Binder design against the ribonuclease P protein component from Methylocystaceae

Target sequence: MSENIPTETRKTKPRRLRKRREFLRAAKSGLSRGARAFKLQAAAREGEDSEAPRFGFTVTKKVAGAVGRNRIRRRLREALRLCGASGLPGYDYVFVARPEALTAPFLELTAQIADGLTKLRPGDKTRRHHRNSKDRPQAS

Starting binder: QEEDIWEELIEVFKKAIKAKGDGPDSDYADPLEDLFEDFKNGKIRDKKTLKLAIRLFKRIIKRPSDEGDKEFKELLKKIIKLLKKALKQ

Predicted complex (target, then binder):
Amino acid sequence: MSENIPTETRKTKPRRLRKRREFLRAAKSGLSRGARAFKLQAAAREGEDSEAPRFGFTVTKKVAGAVGRNRIRRRLREALRLCGASGLPGYDYVFVARPEALTAPFLELTAQIADGLTKLRPGDKTRRHHRNSKDRPQAS
Amino acid sequence: QEEDIWEELIEVFKKAIKAKGDGPDSDYADPLEDLFEDFKNGKIRDKKTLKLAIRLFKRIIKRPSDEGDKEFKELLKKIIKLLKKALKQ
């Protein structure tokens, strides 16, 4: 059986989250870290079935207009590719953008992403005290 | 003499952007142009941002790029040398 599937990911793009459930799991995990340009959330996938980390980007209309939102997504995606750190296998990550993602110098975006990926350690979950992990945006 | 570092850096950076090309497999087109504008506008001159830039370019060089990127990587090595000189200022 051949596995030559030309429809797999483009080499310029990390694998991305597509399902609402996956975004919700990252938001509810209690594993998150704030930065100037974004909030980073992470969650282990069910079944530990994946090797490569996956990444999602949430950029709401409150952060920018349509052109600005596309620019933020591109800047964060490229900064992720260049930051020098990676996510852990079997984990999903979500970047929830802040307006500063549009204006920050690009090198600062890379540094914030690397710091977040490095310091957001799923192995340290035992340090999480479930004070109120349901505290998340309840936009309806 | 020290001002020449910045002029040379801009010239080498221009060559690196051209050497990377605008082809369909260009992985770094937008980030390199964003960085170039930041350099031209003086946003990458303090020690902290110079060190970040050096680390970023080292990571690009280390990425496996089998055939087409040798000239590009040589130009990035030159940029790193110039950034290190600027860092010593």
């Amino acid at each position: 059986m051949s596995e030559n599937i030309p429809t797999e990911t483009r080499k310029t793009k990390p694998r991305r989250l597509r399902k609402r459930r996956e975004f919700l799991r990252a938001a509810k995990s209690g594993l998150s870290r704030g930065a100037r340009a974004f909030k980073l959330q992470a969650a282990a996938r069910e079944g530990e079935d994946s090797e490569a980390p996956r990444f999602g980007f949430t950029v709401t209309k409150k952060v920018a207009g349509a052109v600005g939102r596309n620019r933020i997504r591109r800047r964060l995606r490229e900064a992720l590719r260049l930051c020098g750190a990676s996510g852990l296998p079997g984990y999903d990550y979500v970047f929830v953008a802040r307006p500063e993602a549009l204006t920050a110098p690009f090198l600062e975006l890379t540094a914030q992403i690397a710091d977040g990926l490095t310091k957001l350690r799923p192995g340290d979950k035992t340090r999480r005290h479930h004070r109120n992990s349901k505290d998340r945006p309840q936009a309806s | 003499q020290e001002e020449d570092i910045w002029e040379e850096l801009i010239e080498v950076f221009k060559k690196a952007i051209k050497a990377k090309g605008d082809g369909p497999d260009s992985d770094y087109a937008d980030p390199l142009e964003d960085l170039f504008e930041d350099f031209k506008n003086g946003k990458i001159r303090d020690k902290k941002t110079l060190k970040l830039a050096i680390r970023l370019f080292k990571r690009i060089i280390k990425r496996p790029s089998d055939e087409g990127d040798k000239e590009f990587k040589e130009l990035l090595k030159k940029i790193i040398k110039l950034l290190k000189k600027a860092l010593k200022q």

All structures and binding outcomes here are computed predictions, and none has been measured.

The first variant makes K43Y in a binder loop. K43 has no contacts to describe, since the starting design cannot be placed reliably on the target. With K43Y in place, the binder is predicted to outperform the start by a wide margin. Y43 rests against target P105, where an aromatic ring probably offers better nonpolar contact than a flexible, charged lysine. This variant becomes the reference.

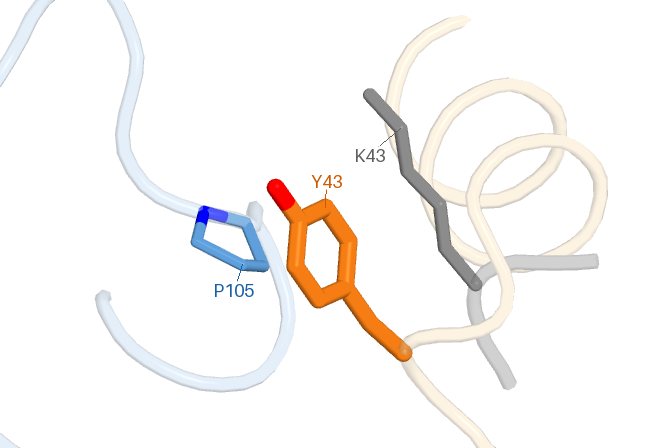
K43Y beside target P105, with the old side chain in gray, the new one in orange and target residues in blue. Throughout, dashed lines are the polar contacts of just the one model drawn; the description keeps to bonds found in a majority of the models.

D38Q changes a residue in the binder's second helix that lies against target P105 and F106 and hydrogen-bonds to the backbone of F106 and L107. The mutation leaves a much weaker predicted binder. Q38 keeps only the P105 contact, and binder R59 loses its hydrogen bond to target C83. The aspartate probably caps the target helix beginning at F106, a job for which glutamine is too long and lacks the charge.

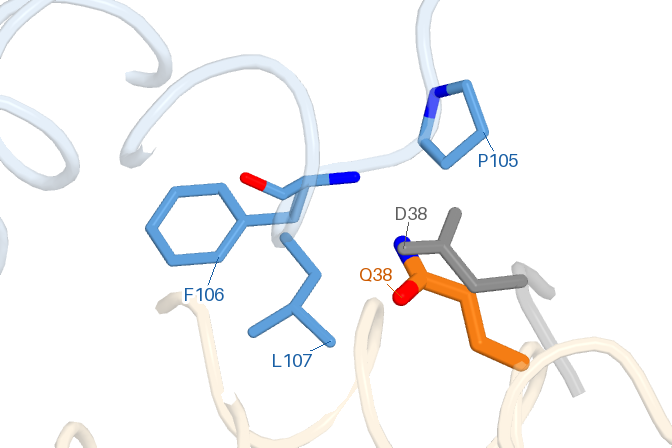
D38Q with target P105, F106 and L107.

The next variant pairs D27K, at a loop residue that grazes target E78, with D38M, at the aspartate bonded to the target backbone. Against the reference, the pair is predicted to give a far poorer binder. No reliable binding position emerges. Losing the aspartate could be enough to explain this, so the effect of D27K is unknown.

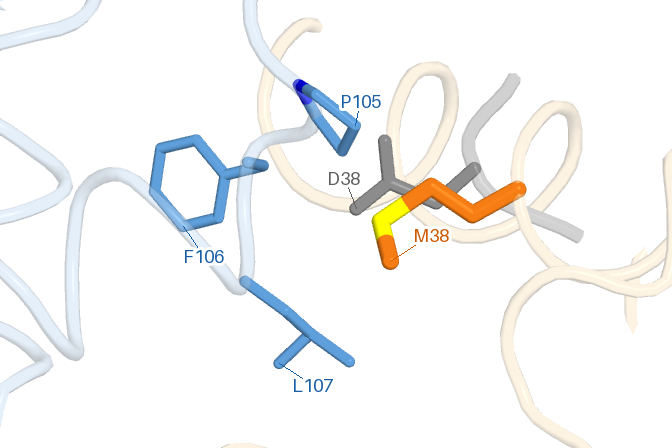
D38M with target P105, F106 and L107.

D38L alone puts leucine in place of the same contacts with target P105, F106 and L107. Modelled binding drops sharply, and the binder finds no clear placement. Leucine cannot accept hydrogen bonds, which suggests that nonpolar contact is no substitute for them here.

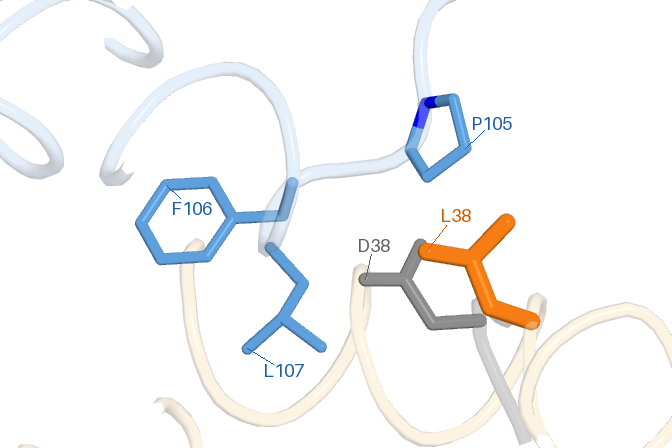
D38L, laid onto the earlier design's pose, with target P105, F106 and L107.

R59A shortens a side chain in the binder's third helix that hydrogen-bonds to the backbone of target L82 and C83 and touches L82 and G84. With R59A in place, the binder is expected to underperform the reference. A59 only brushes L82. The likely cost is arginine's ability to reach the backbone carbonyls at the end of that target helix.

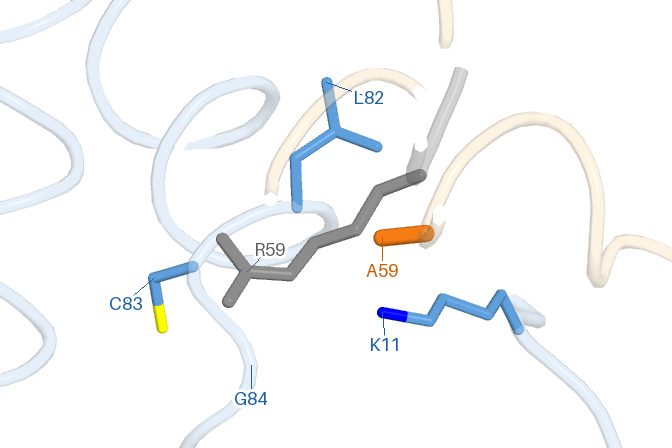
R59A with target L82, C83 and G84.

S26K changes a binder loop residue that has no persistent contact with the target. It yields a stronger predicted binder. K26 makes no lasting contact either, so the contacts do not explain the gain. The reference now carries K43Y and S26K.

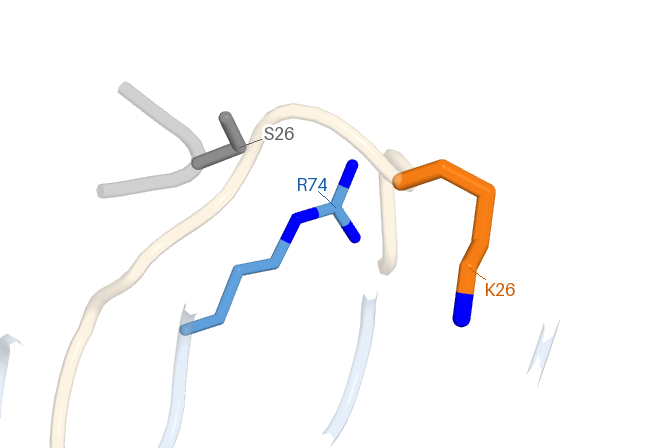
S26K near target R74, with the old binder laid onto the new pose.

D38L returns on this reference, where the aspartate still touches target P105 and bonds to the backbone of F106 and L107. The mutation is predicted to make a far poorer binder, again without a reliable placement. The gain from S26K evidently cannot make up for losing the aspartate.

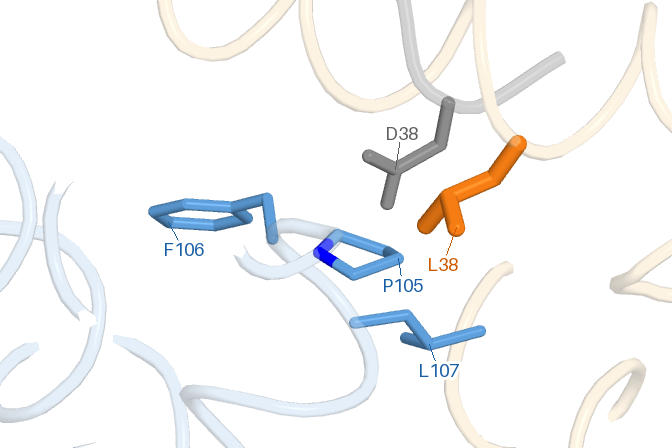
D38L with target P105, F106 and L107.

L56E introduces a charge in the binder's third helix, where leucine sits against target L82 and T110. Computed binding falls steeply, and no dependable bound arrangement remains. A carboxylate is probably costly to bury against this largely nonpolar patch.

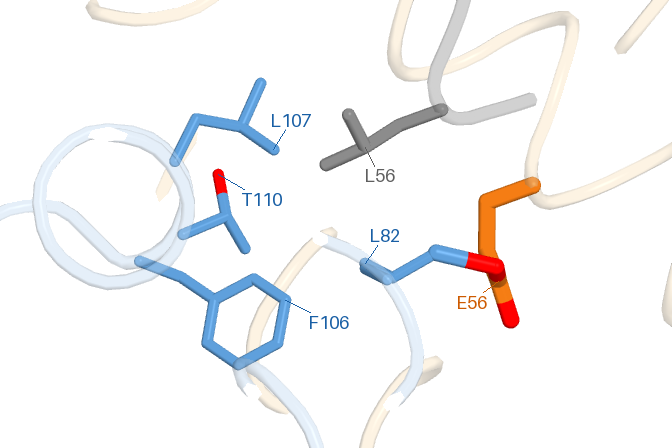
L56E with target L82, F106, L107 and T110.

K26R and P31K come together. Binder K26 has no stable target contact, while P31, in the second helix, nestles against target E78, L82 and F106. With both in place, the binder is predicted to fall far short of the reference. It cannot be placed with confidence. Replacing a compact proline with a long, charged chain beside L82 and F106 is the likelier cause, though neither mutation is tested alone.

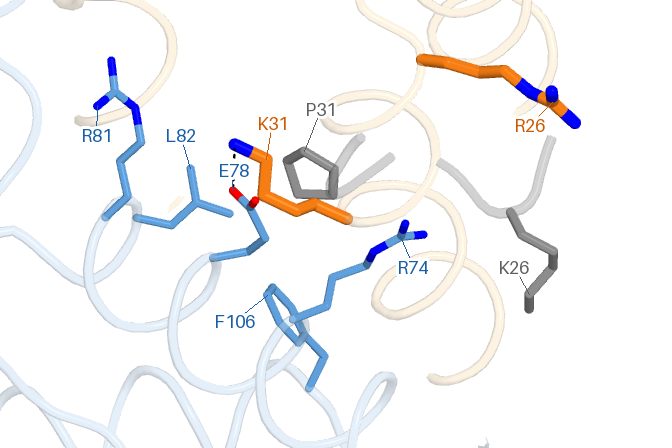
P31K and K26R with target R74, E78, R81, L82 and F106.

A53I enlarges a residue in the binder's third helix that just reaches target L107. The result is a much weaker predicted binder with no settled position on the target. A branched side chain may crowd the interface or disturb the binder's own packing.

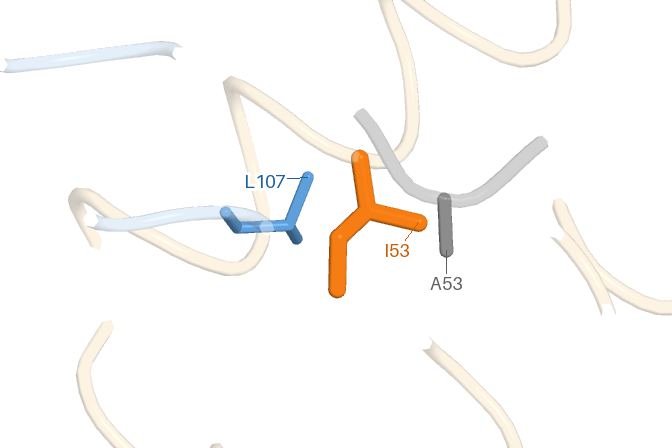
A53I with target L107.

Another variant combines D27R, where the binder's aspartate now skims target R74, with L56V, where leucine contacts target L82 and T110. Against the reference, the pair is predicted to make a better binder. R27 has no consistent target contact, while V56 lies against L82 and L107. Valine preserves the nonpolar character that glutamate removed and may fit the patch better, but the credit cannot be divided. Both mutations join the reference.

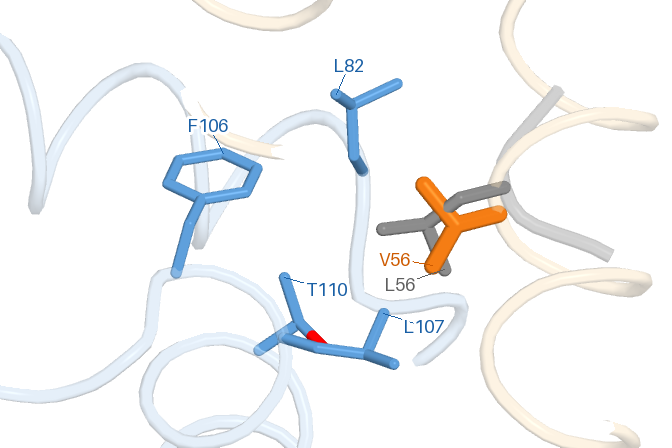
L56V with target L82, F106, L107 and T110.

D34T is paired with Y43F. Binder D34, in the second helix, forms salt bridges with target R71 and R75 and touches F106, while Y43 lies against P105 and L107. Modelled binding drops a long way. T34 stays on F106 and hydrogen-bonds to target E78, but the salt bridges are gone and F43 has no lasting contact.

The binder also shifts. Its L32 and L35 meet target L82 and its L52 meets E108, while its D30, P31 and D38 lose contact with R74, F106 and P105, respectively. Losing the charge at 34 is a plausible cause, though the missing tyrosine hydroxyl may also matter.

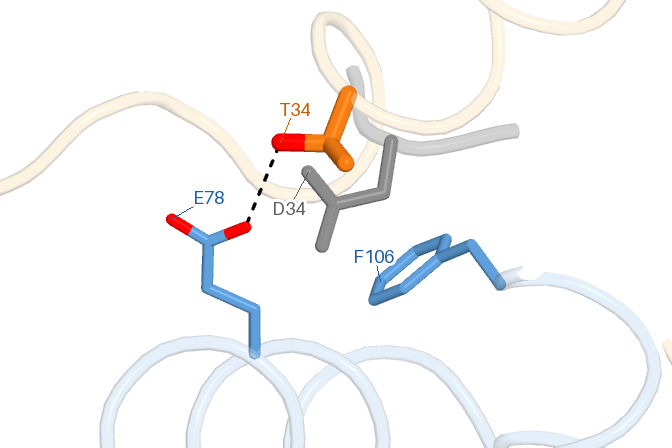
D34T with target E78 and F106, with the old binder laid onto the new pose.

D38I and Y43D replace the binder's backbone-bonding aspartate and the tyrosine that covers target P105 and L107. With these in place, the binder is expected to underperform the reference badly. No credible placement is found. Isoleucine cannot make the hydrogen bonds, and an aspartate at 43 seems ill suited to a nonpolar surface, so either could be responsible.

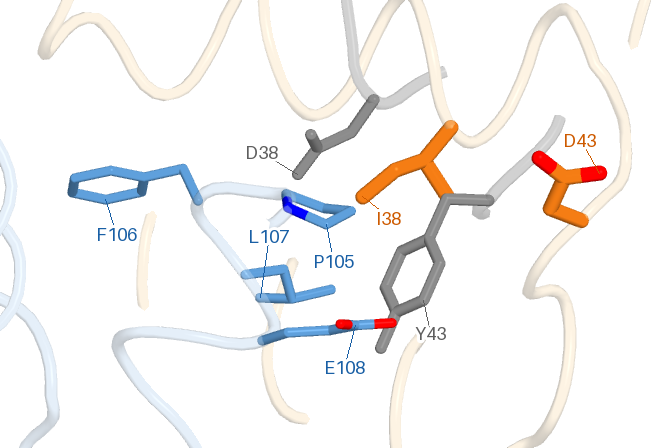
D38I and Y43D with target P105, F106, L107 and E108.

S65I alters a binder loop residue with no regular target contact. It leaves a roughly equal predicted binder. I65 makes no steady contact either, and new contacts from binder V56 to target T110 and from R59 to C83 bring no clear benefit. The reference keeps serine.

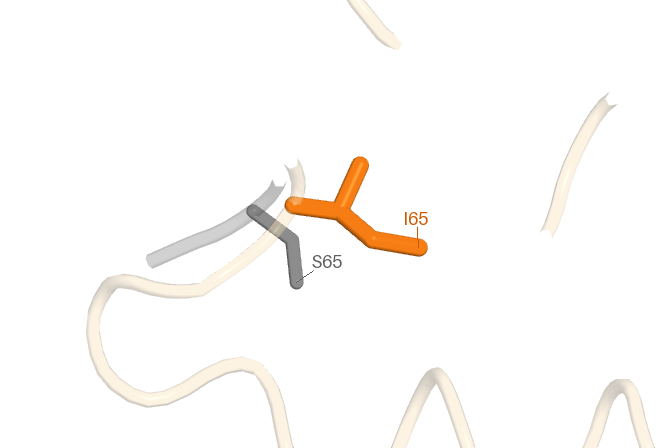
S65I, with no target residue close enough to be drawn.

R63K changes a binder loop residue that forms a salt bridge with target E78 and sits near the like-charged R81. Against the reference, predicted binding is essentially unchanged. K63 loses the salt bridge and stays near R81, suggesting that this particular bridge adds little. The reference keeps arginine.

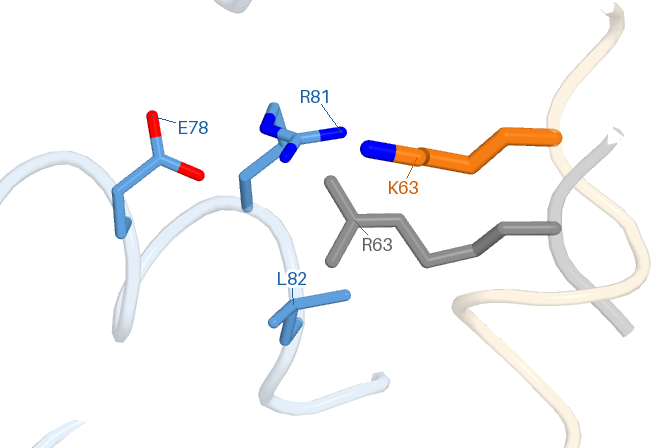
R63K with target E78, R81 and L82.

D34E comes with L52Q. Binder D34 bridges to target R71 and R75 and touches F106, and L52, in the third helix, rests on L107. Modelled binding rises. E34 keeps the salt bridges and the F106 contact and adds packing against R75, while Q52 stays on L107 and hydrogen-bonds to its backbone.

Elsewhere, binder D25 gains a salt bridge to target K13, and R27 moves near the like-charged K13 and R16. Binder D30 loses its bridge to R74, and P31 leaves F106. Glutamate's longer reach and glutamine's hydrogen bond could each help, but neither is isolated. Both mutations are kept.

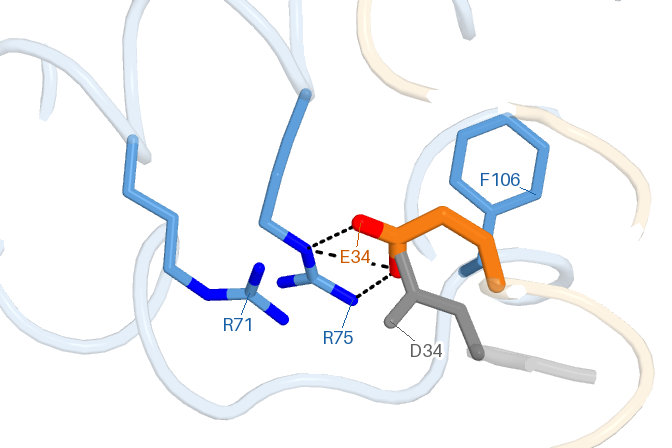
D34E with target R71, R75 and F106.

That variant is the best overall, carrying S26K, D27R, D34E, K43Y, L52Q and L56V. It has a confidently modelled interface and is predicted to bind far better than the start.

Final binder: QEEDIWEELIEVFKKAIKAKGDGPDKRYADPLEELFEDFKNGYIRDKKTLKQAIRVFKRIIKRPSDEGDKEFKELLKKIIKLLKKALKQ

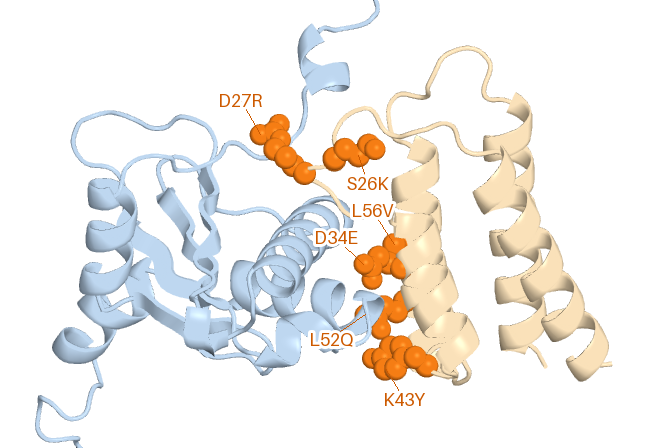
The whole final complex, with the target in pale blue, the binder in pale orange and side chains that differ from the start as orange spheres.

The predictions favor a binder that covers the target's nonpolar patch of L82, P105, F106 and L107 and bonds to the exposed backbone beside it. The clearest preferences are aspartate at binder position 38, for the backbone of F106 and L107, and arginine at 59, for that of L82 and C83. Tyrosine suits 43, a modest nonpolar residue such as valine suits 56, and P31 and A53 are best left compact. Position 34 appears to need an acid facing target R71 and R75, and glutamine at 52 offers a further backbone bond.

The binder loop from 25 to 29 meets target K13, R74, R77 and R81, partly through its own backbone, and the modelled design retains K26 and R27 without a clear side-chain explanation. Positions 63 and 65 tolerate the changes tried. The predictions argue against replacing D38, shortening R59, adding bulk at 53 or placing a charge against the nonpolar patch.